Scientist: Which surface does this nanobody cover?

Colleague: A patch of the PqqD family protein from Priestia megaterium where helices meet strands. A computational measure of the interface stands behind every structure and binding effect here; none comes from experiment.

Scientist: I number each chain sequentially, without an antibody scheme.

The target is: MNFQTSQNVVFTETDGEAVVLDIESGIYFGLDEVGVDIWKLIEQHGSSDKVKKNMLKMYDVQEEVLEVQLHTFLESLLEKGLITSV

The starting nanobody is: QVQLQESGGGLVQAGGSLKLSCTASGLTISTYNMGWFRQIARKKREFVASISSGGGRTNYLDSVKGRFIISRDDAKNTLYLQMNSLKPEDTAVYYCAAWMPFTRPDSGYGVDYWGQGTQVTVSS

The two are predicted to dock like this:
């Protein structure tokens, strides 16, 4: 599945965490350190499989656990309009 | 349909203990961060405690640290809050919350699902 970050989003990183603001809707929320890595991987690769593979290299986590967590996260971002499928 | 249902609230004397439970239906909590917020009348919901998906990371409001213990039992689809050494200042409605992994739910925004709340009253 392929994604890109919305052009309406401002991403501001501080101390390894970030705030994401949709300038059109005014929706605002935070990403923890792992969420920041995922966001950057979406921007770099745009593929959920590539994001997963990179995350497995960066973190000591079971692939099955990460796959479900990543799916939940990406679907929520899609629903909020913060990423789009391409 | 997702429902988070809290239980275990009530009236307790200062210094006492309560254990809150939150059981989910329509949602498998194992992939969500879970937490407790509390609300004193007409104020914003205040973060109390959180536990990450998988249970490896917990965070607490400074004023409850060392007194409250959050835990989760994903097999029972249930979140817990053990509240010890209760003070009158802990009196509030306590809400169970679930939010997507990899995010921070400051002051309650970013929460995907809320429970209905359970009253905790601590008498002096």
């Amino acid at each position: 599945m392929n994604f890109q970050t919305s052009q309406n989003v401002v991403f501001t990183e501080t101390d390894g965490e970030a705030v994401v603001l949709d300038i059109e809707s005014g929706i605002y929320f935070g990403l923890d350190e792992v969420g920041v890595d995922i966001w950057k991987l979406i921007e770099q690769h745009g593929s959920s499989d590539k994001v997963k593979k990179n995350m497995l290299k960066m973190y000591d986590v079971q692939e099955e656990v990460l796959e479900v967590q990543l799916h939940t996260f990406l679907e929520s971002l899609l629903e909020k309009g913060l990423i789009t499928s391409v | 349909q997702v429902q988070l249902q809290e239980s275990g609230g009530g009236l307790v004397q200062a210094g006492g203990s309560l254990k809150l439970s939150c059981t989910a239906s329509g949602l498998t909590i194992s992939t969500y961060n879970m937490g407790w917020f509390r609300q004193i009348a007409r104020k914003k919901r205040e973060f109390v405690a959180s536990i990450s998906s998988g249970g490896g990371r917990t965070n607490y409001l400074d004023s409850v640290k060392g007194r409250f213990i959050i835990s989760r039992d994903d097999a029972k689809n249930t979140l817990y809050l053990q509240m010890n050494s209760l003070k009158p200042e802990d009196t509030a409605v306590y809400y169970c919350a679930a939010w997507m992994p990899f995010t921070r739910p400051d002051s309650g925004y970013g929460v995907d699902y809320w429970g209905q709340g359970t009253q905790v009253t601590v008498s002096s």

The parent is always the best design so far, and I need something at least as good. Does the candidate with F102Y and Y109L, both in CDR3, clear that bar?

Colleague: Yes, it roughly matches it in the predictions, so the parent stays. The start has no reliable placement to compare with. Here Y102 lies against the target's V34, G35, I38, Q69 and F73, hydrogen-bonds to Q69 and pairs backbones with D32. L109 rests on target Y28.

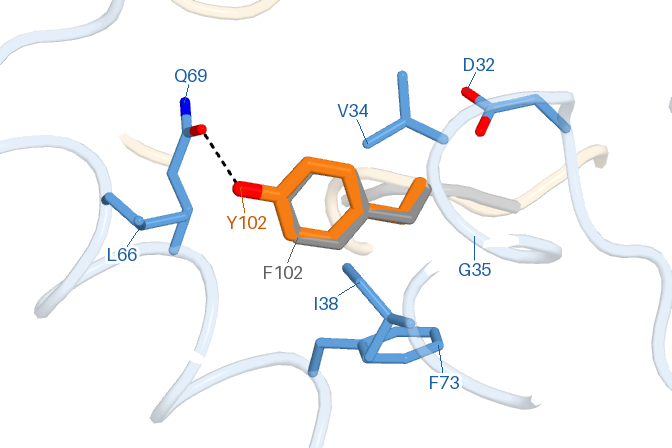
F102Y near target D32, I38, Q69 and F73, with the old side chain gray, the new one orange and target residues blue. Here and below, any dashes link polar atoms that lie close in one sampled model; some don't hold up in repeat predictions, and the text doesn't count them.

Scientist: What happens to binding with P101Y and Y109G?

Colleague: Predicted binding weakens. Neither design is placed confidently, so contacts can't explain it. Losing proline and gaining glycine might make CDR3 too flexible.

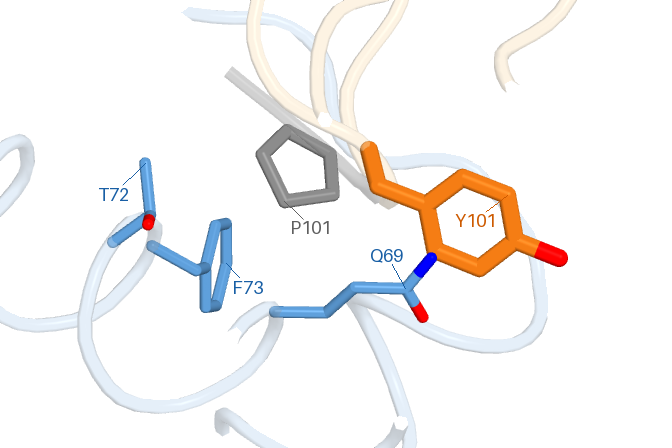
P101Y beside target Q69, T72 and F73.

Scientist: Would you expect T103Y to loosen the hold?

Colleague: No, it tightens the modelled hold, and this becomes the parent. The binder now has a defined placement, with Y103 against target L31, F73, S76, L77 and K80. Its ring plausibly covers hydrophobic surface while its hydroxyl bonds to S76.

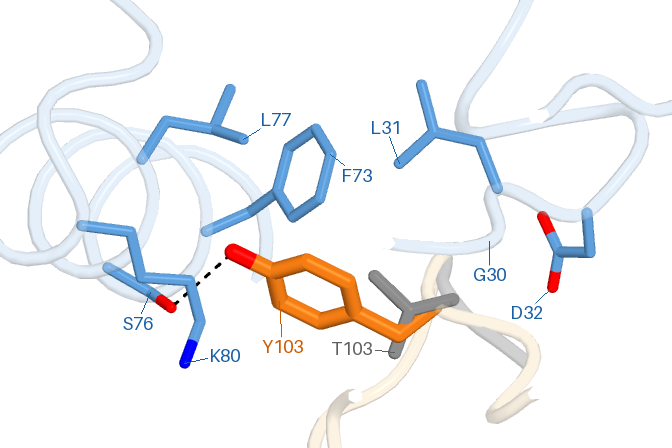
T103Y among target L31, F73, S76, L77 and K80.

Scientist: Does combining M100E, Y103S and Y109G at least match that parent?

Colleague: No, it is predicted to fall far short. In the parent, M100 touches target T72 and S76, Y103 covers the patch around F73, and Y109 meets I27 and Y28. Trading all that for charged or tiny residues probably removes too much packing, and the placement becomes uncertain.

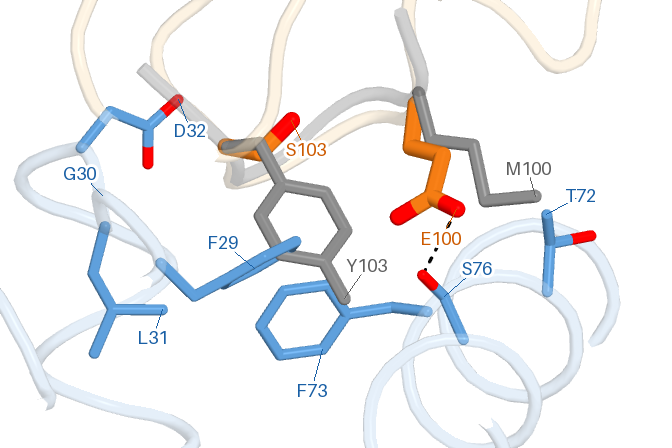
Y103S and M100E near target F29, T72, F73 and S76.

Scientist: What if we go with F102N, R104G and D106T?

Colleague: Computed binding gets much weaker, with no dependable pose. The parent's F102 nestles against target V34, I38, Q69 and F73. R104 makes a salt bridge to E17 and a backbone hydrogen bond to G30, while D106 has no lasting contact. Losing the ring or the charge could be responsible.

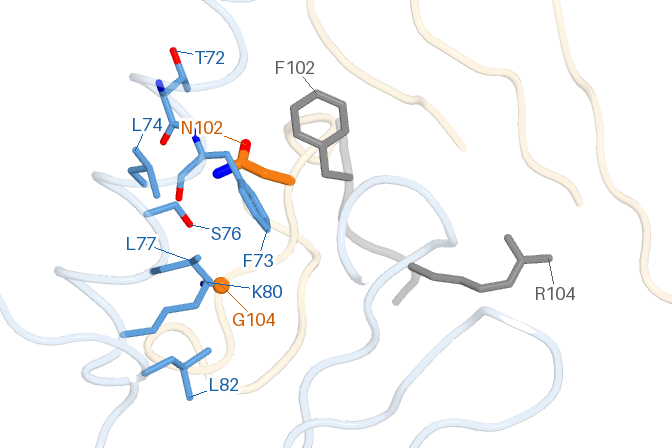
F102N and R104G, overlaid on the parent's pose, with target T72, F73, S76 and K80.

Scientist: Would R57Y with Y103V loosen the grip?

Colleague: Yes, the predicted grip loosens and the placement is unclear. R57, in CDR2, only grazes target E33. Valine lacks Y103's reach and its hydroxyl for S76, which seems the likelier cost.

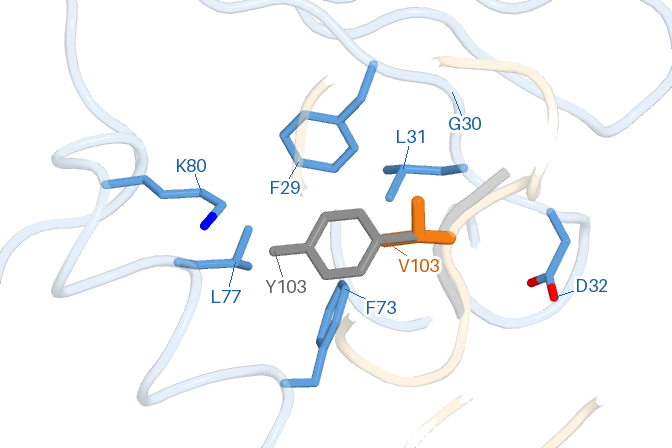
Y103V near target F29, L31, F73 and L77.

Scientist: Does Y32W with Y103T hold its own against the parent?

Colleague: Yes, it surpasses it in the predictions and takes over. In CDR1, Y32 has no steady contact, whereas W32 leans on target T72. T103 gives up tyrosine's wider contacts and touches F29 and F73. The binder's T31 now meets V68 and hydrogen-bonds to T72, M100 trades T72 for F29, and Y109 loses I27.

Since threonine is the original residue, this candidate differs from the start only by Y32W. So tryptophan brings the gain over the start, perhaps by anchoring CDR1 on the helix.

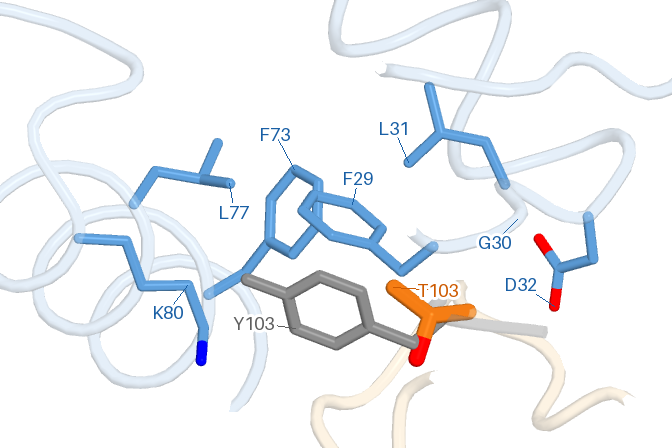
Y103T near target F29, L31 and F73.

Scientist: How does binding respond to T103S and G110R?

Colleague: It is predicted to drop sharply, without a trustworthy pose. Serine lacks the methyl group that T103 can offer target F29 and F73. G110 just brushes Y28 and F29, where arginine may not fit. Either could matter.

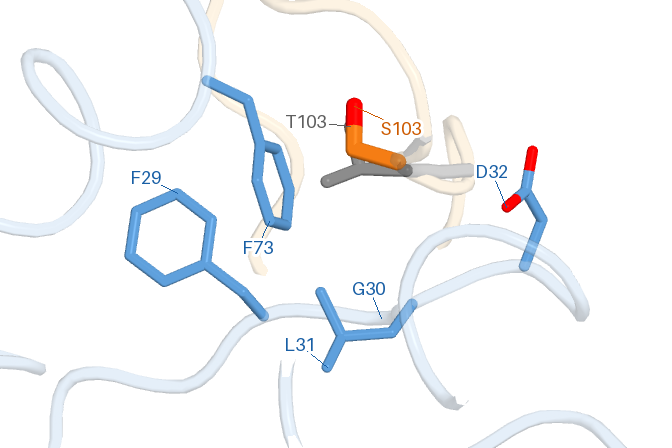
T103S beside target F29 and F73.

Scientist: Should T31A loosen the hold?

Colleague: No, the expected hold is about the same, and we keep the parent. Alanine still touches target T72 but loses the hydrogen bond and the V68 contact. Meanwhile the binder's S53 gains a backbone-mediated hydrogen bond to Q69, and F102 reaches G35. The threonine hydroxyl looks dispensable.

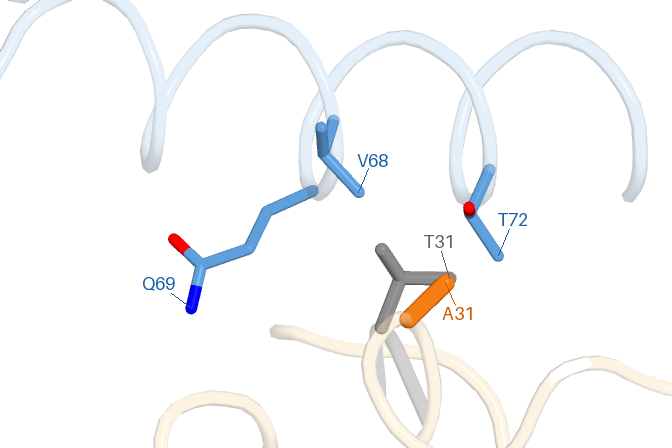
T31A beside target V68, Q69 and T72.

Scientist: Is W32N with P101H at least as good as the parent?

Colleague: No, it is computed to be far worse, and its position is unresolved. W32 rests on target T72, and P101 fits against Q69, T72 and F73. Both rings give way to more polar side chains, which probably suit this helix face less well.

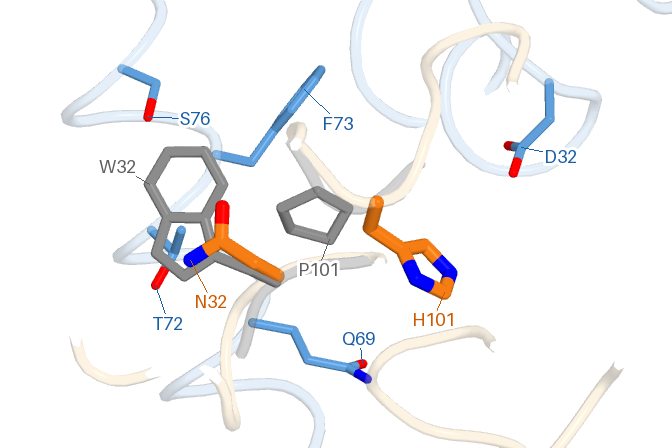
P101H and W32N, overlaid on the parent's pose, with target Q69, T72 and F73.

Scientist: What happens with T31P, G55E and D106S?

Colleague: Predicted binding improves, making this the parent. P31 keeps threonine's contacts with target V68 and T72, without the hydrogen bond. E55, in CDR2, skims D60, which glycine doesn't, and position 106 still makes no stable contact. Proline may stiffen CDR1, but the contacts don't explain the gain or single out a substitution.

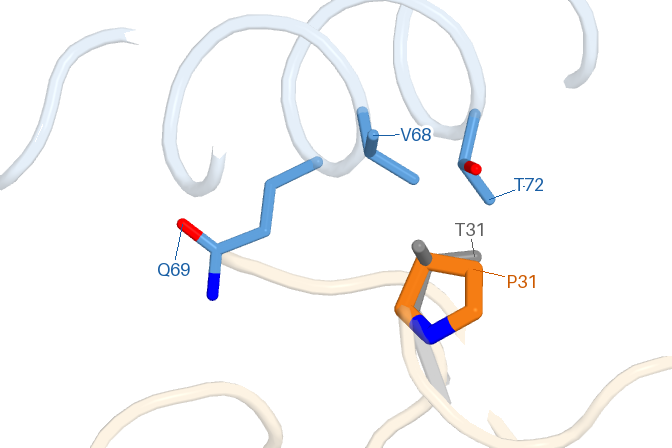
T31P beside target V68, Q69 and T72.

Scientist: Would you expect M100W, F102Q and Y109S to weaken the hold?

Colleague: Yes, greatly, in the model, which can no longer place the binder reliably. The parent's M100 fits among target F29, F73, S76, L77 and K80, where tryptophan may be too bulky. The other substitutions remove F102's ring from the patch around I38 and Y109's from Y28.

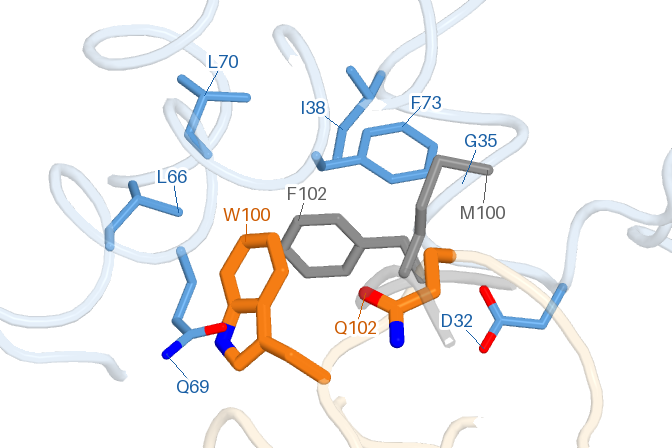
F102Q and M100W near target I38, Q69 and F73.

Scientist: Does the candidate with G54L, T103D and D112T meet the bar?

Colleague: No, it misses widely in the predictions, with no settled pose. G54 sits lightly by target V65 and Q69, so leucine may crowd them. Aspartate would put charge where T103 meets F29 and F73, and threonine cannot keep D112's salt bridge to K80. Any of these might contribute.

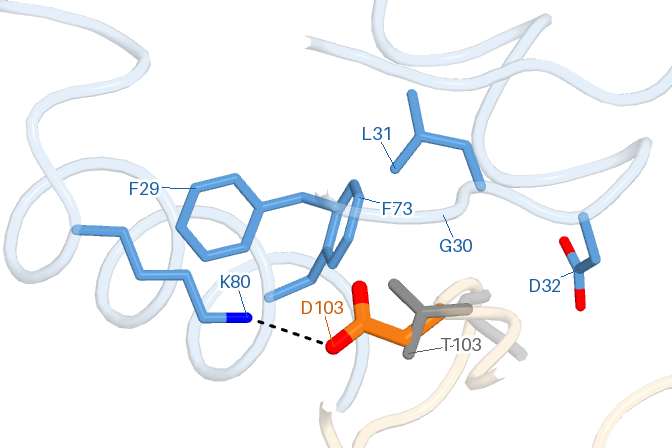
T103D near target F29, F73 and K80.

Scientist: And what does F102R do to binding?

Colleague: Modelled binding becomes much weaker, and the pose uncertain. This time the substitution is isolated. F102 pairs backbones with target D32 and sets its ring against V34, I38, Q69 and F73. That largely hydrophobic pocket apparently suits a ring much better than a flexible, charged chain.

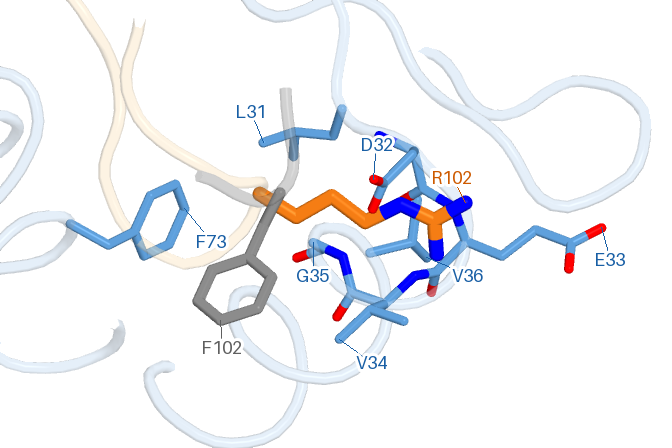
F102R, overlaid on the parent's pose, with target D32, V34 and F73.

Scientist: Would M100L, P101H and D112W loosen the grip?

Colleague: Yes, a large loss is predicted, with no clear placement. Branched leucine may fit between target F29 and L77 less well than methionine. Histidine again displaces P101 from the helix, and D112's salt bridge to K80 goes. Their effects can't be separated.

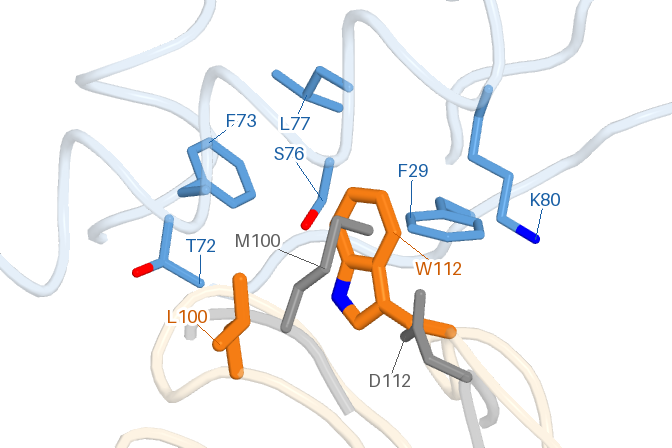
M100L and D112W near target F29, F73, L77 and K80.

Scientist: Can S53R, F102M and D112L together match the parent?

Colleague: No, the prediction falls far below it and gives no firm pose. The substitutions remove S53's hydrogen bond to target Q69, the ring at 102 and the pairing with K80. Methionine is hydrophobic, but with those other changes we can't tell whether it could stand in for phenylalanine.

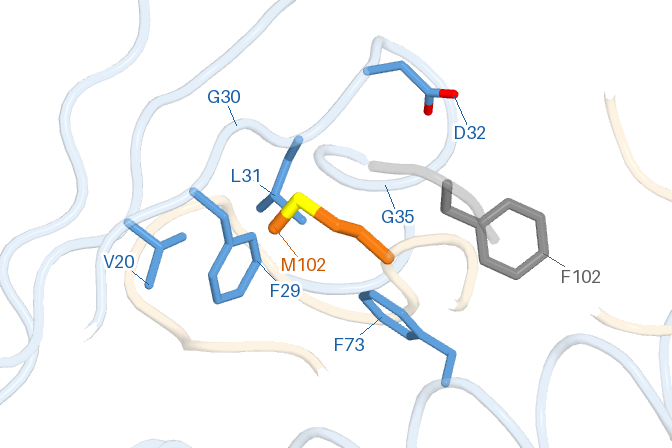
F102M, overlaid on the parent's pose, with target L31, D32, G35 and F73.

Scientist: Which design is best overall?

Colleague: The one carrying T31P, Y32W, G55E and D106S. It has a confident modelled interface and is predicted to bind far better than the start.

Its sequence is: QVQLQESGGGLVQAGGSLKLSCTASGLTISPWNMGWFRQIARKKREFVASISSGEGRTNYLDSVKGRFIISRDDAKNTLYLQMNSLKPEDTAVYYCAAWMPFTRPSSGYGVDYWGQGTQVTVSS

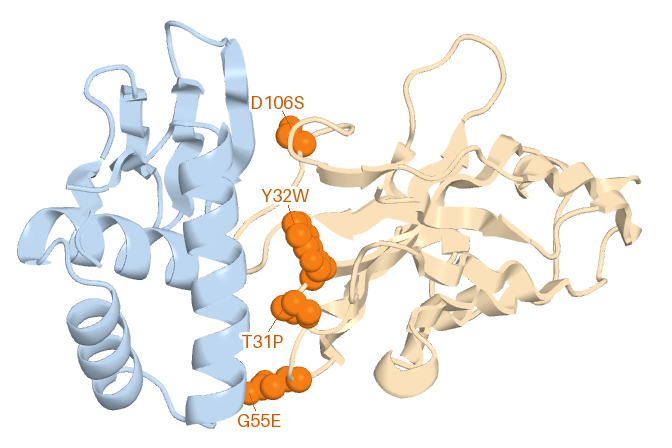
The final complex, with the target pale blue, the binder pale orange and side chains that differ from the start as orange spheres.

Scientist: So what does this target want from a binder?

Colleague: The predictions favor a hydrophobic CDR3 core around target F73: methionine at 100, proline at 101 and an aromatic ring at 102. Position 103 works as threonine alongside W32, while tyrosine helps alongside Y32. In CDR1, they favor tryptophan at 32 against target T72, and position 31 needs no hydroxyl.

Around that core, the best design pairs binder R104 with target E17, D112 with K80, S53 with Q69 and Y109 with Y28, though none is tested alone. It also makes backbone hydrogen bonds to target G30 and D32. The predictions argue most directly against arginine at 102. More tentatively, they disfavor charged or strongly polar replacements across 100 to 103, and breaking either salt bridge.